# Designing a minibinder for a Corallococcus PpiC domain protein

How do you grip a surface where greasy side chains sit among charges and exposed backbone? Covering nonpolar groups usually pays, but every polar group stripped of its water needs a new partner. That is the problem posed by this site on a PpiC domain-containing protein from Corallococcus.

Target sequence: MLFQEATRRGIPQDAEIRRQVRELEERLSIQALLAQEEKAAPAPTEAEARAFYEGHLERFAQPERLRLARAWVMVPPGSARPAWEQARQRAESLRKRLLAGEPVAKVAAAGDGPERARGGEWGLLARGEFGNPELEKAALALNRPGAVSAVVEDATGVGVLVLQERRPARVPPFEEVREAVAGQMAPGAQRRVFEQLLTRLRAASSVQLGDGTGSPAGTPDKKP

Starting binder, a helical 90-residue minibinder: MDFFELYAKIDEAFFRLRERLRTATSYREVRRLVRRFFRRVRRWIRESRSGMRRREWVIYLFSGYEFYWIFRVFERFGDPELFFDFILRL

Modelled complex:
């Protein structure tokens, strides 16, 4: 109904509407063309993938990671100090139960963090992945499976961390990561497809204009 | 849906996303998975009537490790700007 009225008023023919439609059509057409060309492009050979892997080992290195569980008391944003104080008291109680040897899954169930549905499993995290310095410091101080942190706090609440496993750093051999290597080569391949398409289009335009004075402008700028 | 229920849905969806991203082998798959995740989060926030404004939800979630972890994934593929594009659309 509203679109039919806009049409009766000639609004779809407005210069601004026509401009935006043209811009969208151009963007979608270019995206479709590049997808077409990318689909036709050959995958990297194993030799190319292995060379990329060997030249970029740091991208495939796996840092040391800590598998952590937590027992967490949530505190909604904007809560006043008494709510935070109550949450800390609850967290201290959960910590005492962990130190007394209760299983982390049982203690986490007494909290109200979402990880309680996963037996307290919080994540497999490396240095730099904690998002909070206090949590990172507490986690990295845990030195053996079963170790329990002091009560710690972040923007979401208060609780304790439990170290479940320490996974050492390693560089996986190429055979373990060959698909990931190919996947990381894909952005470069997409750029290559785009550049090859431009080269072909310039060559075609030059042939089409070979007898005339048409002078194609420079290459579209594609910055990293 | 109250605050805790909404947060639990987002956290579970992020936990599953993280596990799938550990084994994803192509950037196209990563983009698809992350785009779907943010669409679901945006829908749930809109539908929750939690009393918390959308901007506050973005700040709250962005200060957690979840969004930082997703940022690191896009950084690994050389396209960190796409992550910010997803955040701005929340």
């Amino acid at each position: 109904m509203l679109f039919q009225e806009a049409t009766r008023r000639g609004i779809p023919q407005d210069a601004e509407i026509r401009r935006q439609v043209r811009e969208l059509e151009e963007r979608l057409s270019i995206q479709a063309l590049l997808a077409q060309e990318e689909k036709a492009a050959p995958a990297p050979t194993e030799a190319e993938a292995r060379a990329f892997y060997e030249g970029h080992l740091e991208r495939f290195a796996q840092p040391e990671r800590l598998r952590l569980a937590r027992a967490w008391v949530m505190v909604p944003p904007g809560s006043a100090r008494p709510a935070w104080e109550q949450a800390r008291q609850r967290a201290e109680s959960l910590r005492k139960r962990l130190l007394a040897g209760e299983p982390v899954a049982k203690v986490a169930a007494a909290g109200d963090g979402p990880e309680r549905a996963r037996g307290g499993e919080w994540g497999l995290l490396a240095r730099g992945e904690f998002g909070n310095p206090e949590l990172e410091k507490a986690a990295l101080a845990l030195n053996r499976p079963g170790a329990v942190s002091a009560v710690v706090e972040d923007a979401t609440g208060v609780g304790v961390l439990v170290l479940q496993e320490r996974r050492p750093a390693r560089v996986p051999p190429f055979e373990e990561v060959r698909e990931a290597v190919a996947g990381q080569m894909a952005p470069g391949a997409q750029r290559r497809v785009f550049e090859q398409l431009l080269t072909r289009l310039r060559a075609a335009s030059s042939v089409q204009l070979g007898d005339g004075t048409g002078s194609p402008a420079g290459t579209p700028d594609k910055k990293p | 849906m109250d605050f805790f229920e909404l947060y639990a849905k987002i956290d579970e969806a992020f936990f599953r996303l993280r596990e799938r991203l550990r084994t994803a082998t192509s950037y196209r798959e990563v983009r698809r998975l992350v785009r779907r995740f943010f669409r679901r989060v945006r829908r749930w926030i809109r539908e929750s009537r939690s009393g918390m404004r959308r901007r506050e939800w973005v700040i709250y979630l962005f200060s957690g490790y979840e969004f930082y972890w997703i940022f690191r994934v896009f950084e690994r593929f050389g396209d960190p700007e796409l992550f910010f594009d997803f955040i701005l659309r929340l």

Every structure and outcome here is a computational prediction, and none comes from an experiment. Each variant mutates the best binder so far, called the template, and is compared with it.

1. With F to L at position 3 and Y to F at position 60, the binder is predicted to hold the target about as firmly. In helix 1, L3 keeps target P77 but lets go of P76. In helix 3, F60 keeps target T156 but loses P77, as does binder M52. New contacts from binder F4 to target V75 and binder Y7 to target T156 may compensate. The starting design remains the template.

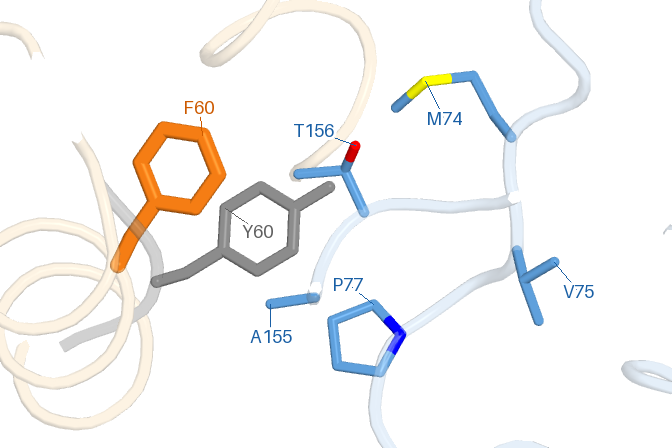
Y to F at position 60 near target P77 and T156, with the old side chain gray, the new one orange and target residues blue. Only one of the repeated predictions is pictured each time, with dashes for its possible hydrogen bonds; only those that persist from model to model count as bonds in the text.

2. Introducing R to I at position 18 impairs predicted binding. This helix 1 arginine hydrogen bonds to the backbone of target W122, which an isoleucine side chain cannot do. The variant has no reliable modelled placement, so blaming that bond is an inference. R18 stays.

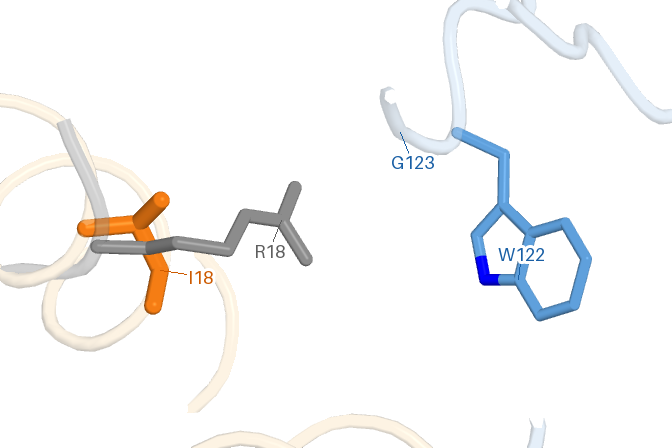
R to I at position 18, with target W122 and G123.

3. The computed effect of Y to G at position 65 is better engagement of the target. The tyrosine, in a binder loop, hydrogen bonds to the backbone of target W122 and lies against W122, L125 and F130, whereas glycine only grazes F130. These losses do not explain the gain, though glycine may let the loop relax. G65 joins the template.

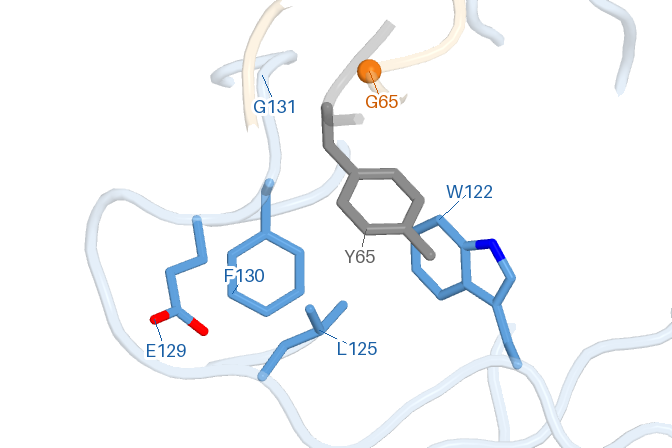
Y to G at position 65, with target W122, L125 and F130.

4. Following F to W at position 4 and E to D at position 12, both in helix 1, the modelled complex is less stable. W4 keeps target M74 and P76 and adds V75, but the shorter D12 loses the salt bridge to target R118. That loss may outweigh the gains, which include contacts with target A180 and Q184, although either mutation could be responsible. Both are dropped.

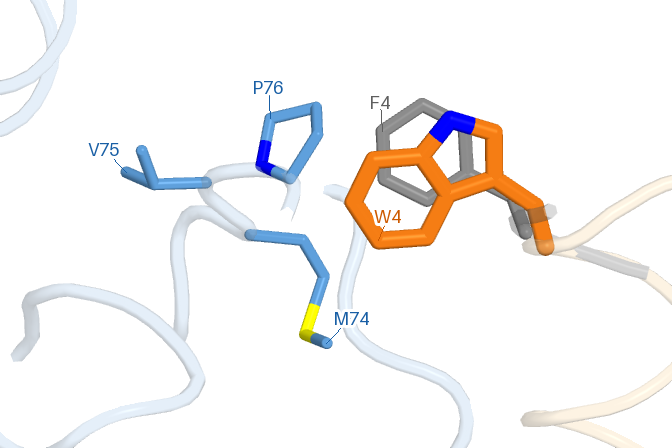
F to W at position 4, with target M74, V75 and P76.

5. With E to N at position 12, the binder is expected to grip more firmly. The salt bridge to target R118 becomes a hydrogen bond, binder A8 settles against target P114, and binder F3 leaves target P76. Since binder D11 already pairs with R118, a neutral neighbor may suit this spot better than another acid. N12 is carried forward.

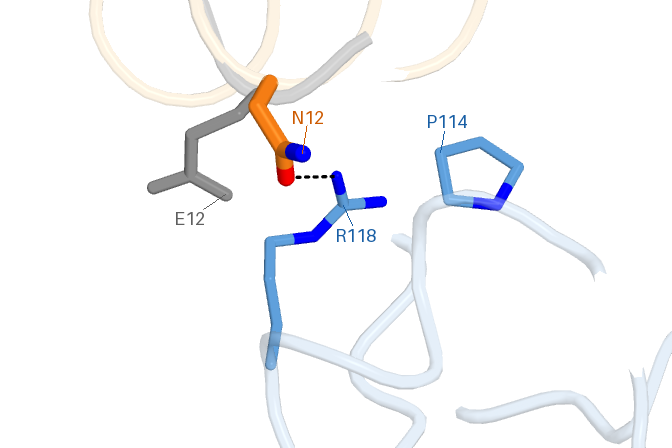
E to N at position 12, with target P114 and R118.

6. Introduced together, D to N at position 11 and F to Y at position 15 severely impair predicted binding. On helix 1, N11 still meets target P114 but trades the R118 salt bridge for a hydrogen bond. Y15 keeps target R118 and E121 but loses W122, and binder W69 leaves target E129. The missing charge, the added hydroxyl or both could be costly. The template is unchanged.

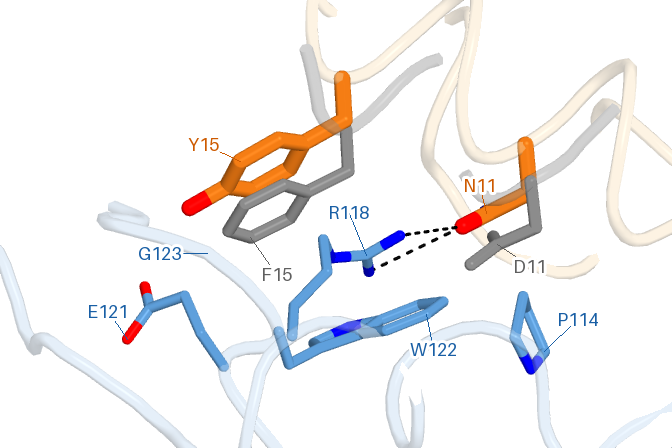
F to Y at position 15 and D to N at position 11, with target P114, R118, E121 and W122.

7. For F to R at position 15 with D to R at position 85, computed engagement falls sharply. F15 rests against target R118, E121 and W122, while R15 brings a positive charge close to R118. It also bonds to the W122 backbone, as binder R18 and N12 lose their hydrogen bonds. Position 85, in helix 5, has no consistent contact before or after, making position 15 the likelier cause. Neither mutation is kept.

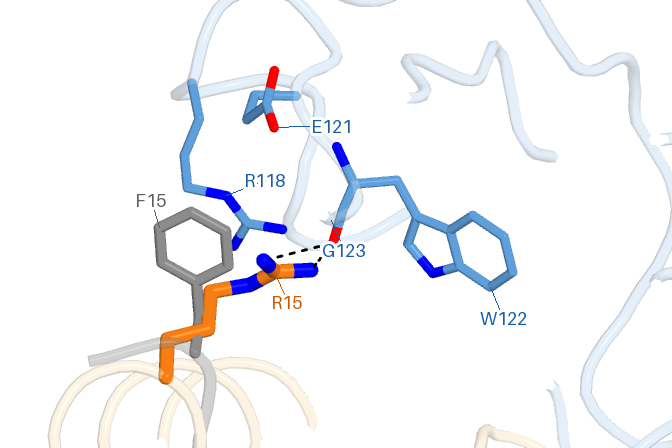
F to R at position 15, with target R118, E121 and W122.

8. After N to E at position 12 and S to D at position 26, the complex is predicted to be less stable. The salt bridge to target R118 returns, but binder A8 loses target P114. Loop position 26 makes no lasting contact in either form. The result mirrors variant 5, though D26 may contribute, and the template stands.

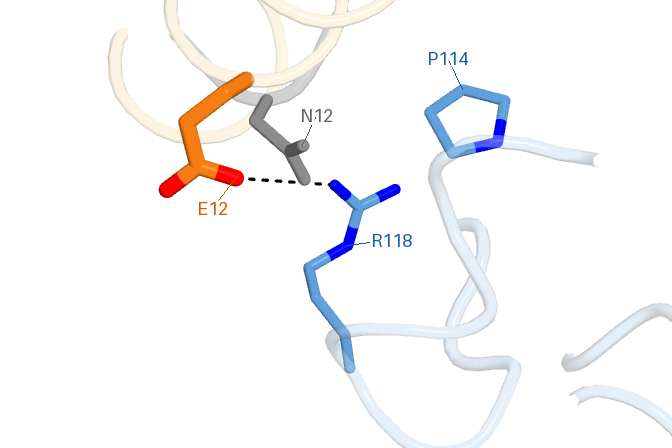
N to E at position 12, with target P114 and R118.

9. With R to F at position 22 and F to Y at position 77, the modelled binder holds on more firmly. In helix 1, R22 bonds to the backbone of target L124 but sits near the positive target R65. F22 gives up that bond and lies against both residues, plausibly replacing repulsion with packing. In helix 4, Y77 just brushes target Q184 and R191, where F77 has no regular partner. Binder R31 also gains a salt bridge to target E38, while binder Y68 loses its bond to target G128. Both mutations enter the template, their separate contributions unknown.

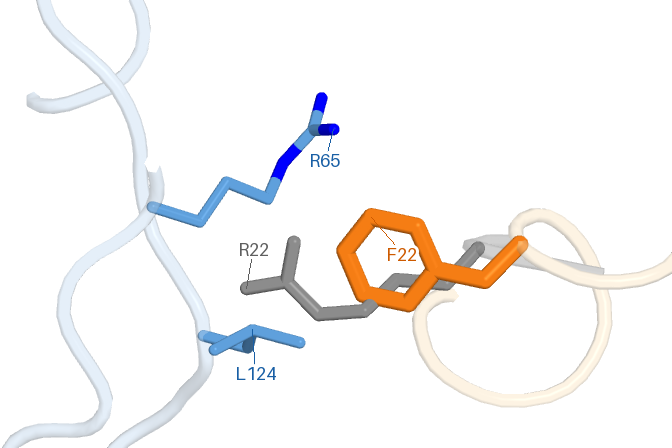
R to F at position 22, with target R65 and L124.

10. Introducing R to K at position 72 and D to R at position 85 has little effect on predicted binding. K72, in helix 4, loses arginine's hydrogen bond to the backbone of target G128. R85 loses the salt bridge that D85 makes to target R27 in this template, and binder R31 parts from target E38. These links appear dispensable, but the template stays as it is.

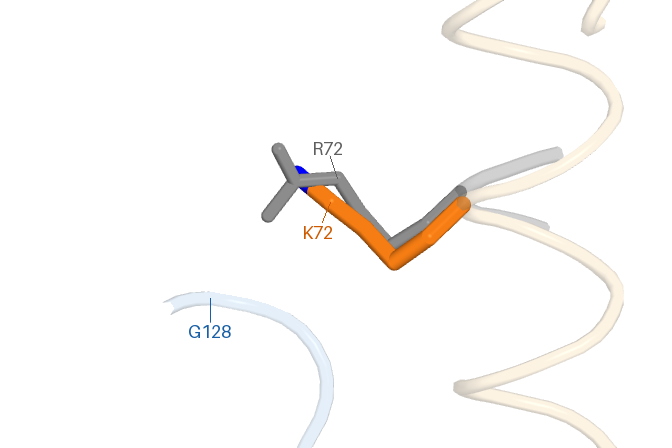
R to K at position 72, with target G128.

11. The computed effect of F to Q at position 15 and Y to A at position 68 is much weaker engagement. Q15 keeps target R118 but loses E121 and W122. In helix 4, A68 gives up the tyrosine's contacts with target E129, F130 and G131. The binder shifts and its R18 loses the backbone bond, suggesting that one or both rings help seat it. Both mutations are discarded.

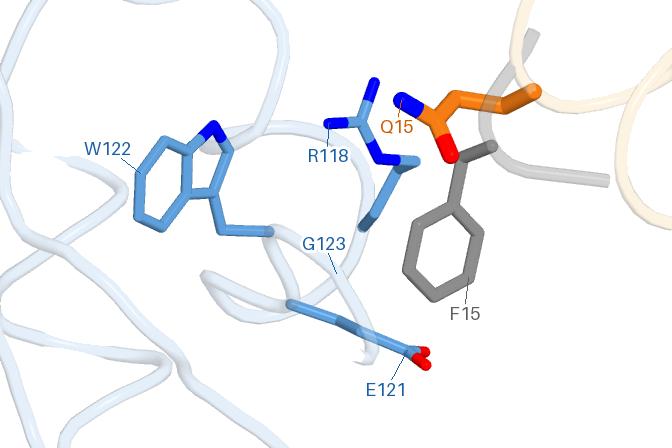
F to Q at position 15, with target R118, E121 and W122.

12. Following F to Y at position 4 and D to R at position 85, the modelled complex is about equally stable. Y4 covers target M74 and P76 just as F4 does, so the hydroxyl seems tolerated. The salt bridges to target R27 and E38 disappear again, while contacts form with target P77 and G128. The template is retained.

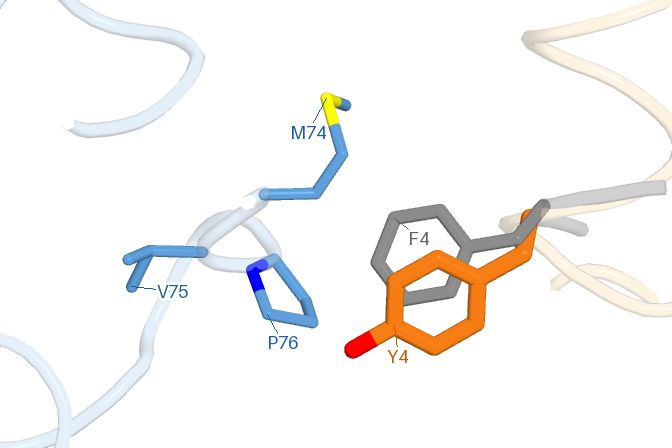
F to Y at position 4, with target M74, V75 and P76.

13. With A to S at position 8 and W to F at position 69, the binder is predicted to hold far less firmly. The more polar S8, in helix 1, scarcely reaches target P114, which alanine nestles against. In helix 4, W69 both leans on and hydrogen bonds to target E129, whereas the smaller F69 has no donor and makes no stable contact. The binder adopts a different placement, and either loss could be behind it. A8 and W69 stay.

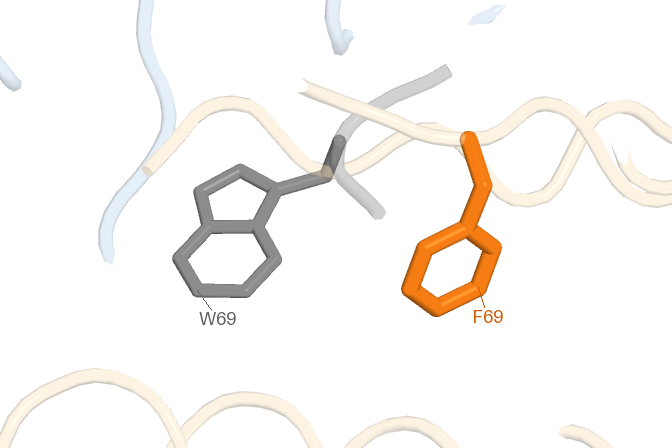
W to F at position 69, with the old binder laid onto the new pose and no target residue near enough to draw.

14. On its own, R to K at position 18 greatly impairs predicted binding. Lysine keeps the charge but loses the bond to the backbone of target W122 and only skims L125. The binder shifts, and its Y68 leaves target F130. Together with variant 2, this suggests that arginine's reach and hydrogen bonding geometry matter beyond its charge. R18 is kept.

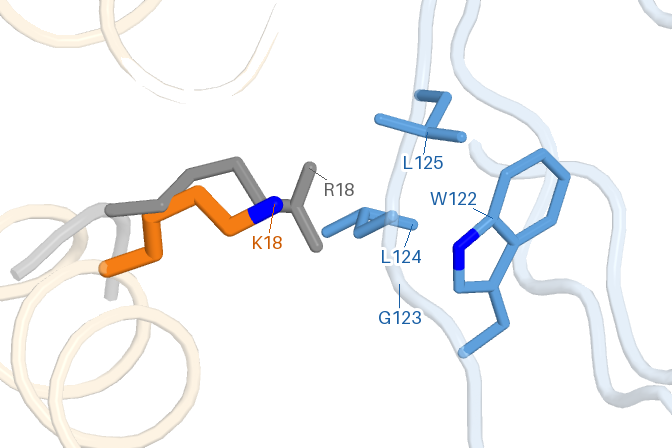
R to K at position 18, with target W122, G123, L124 and L125.

15. For D to R at position 85 alone, computed engagement is comparable to the template's. The salt bridges from binder D85 to target R27 and binder R31 to target E38 are lost, while binder Y68 gains a bond to the backbone of target G128. Those bridges seem to add little on balance. The mutation is not adopted.

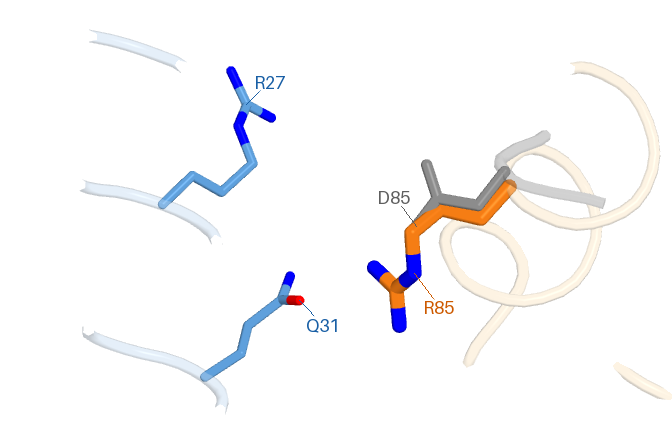
D to R at position 85, with target R27 and Q31.

The best design is variant 9, which carries E to N at position 12, R to F at position 22, Y to G at position 65 and F to Y at position 77. It is predicted to bind far better than the starting design, and its interface is modelled with confidence.

Final sequence: MDFFELYAKIDNAFFRLRERLFTATSYREVRRLVRRFFRRVRRWIRESRSGMRRREWVIYLFSGGEFYWIFRVFERYGDPELFFDFILRL

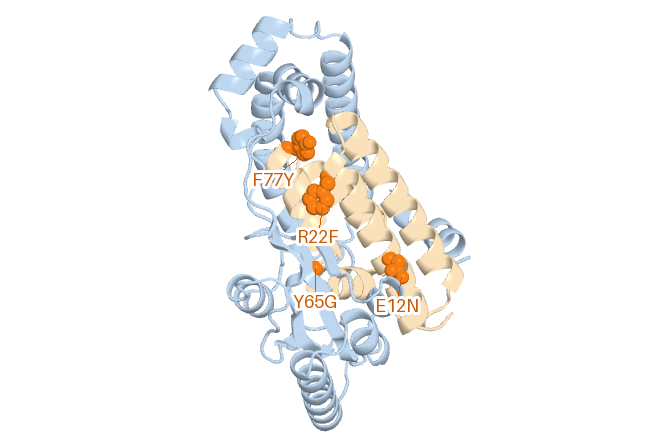
The final complex, with the target pale blue, the binder pale orange and side chains that differ from the start as orange spheres.

What does this target want? The predictions favor an interface carried by binder helices 1 and 4. The clearest requirement is arginine at position 18, reaching the backbone of target W122. Phenylalanine at 15 also looks important against target R118, E121 and W122, as every replacement fares far worse, though each comes with a second mutation. Paired mutations likewise suggest keeping binder A8 against target P114, an acid at 11 for target R118, and the aromatic Y68 and W69 against the target loop around E129.

The predictions also favor a neutral amide at binder position 12, glycine at 65, and phenylalanine at 22 alongside tyrosine at 77, while position 85 accepts either charge. They argue against placing positive side chains beside target R118 or R65, shrinking the central aromatic residues, or assuming that an extra salt bridge makes a better binder.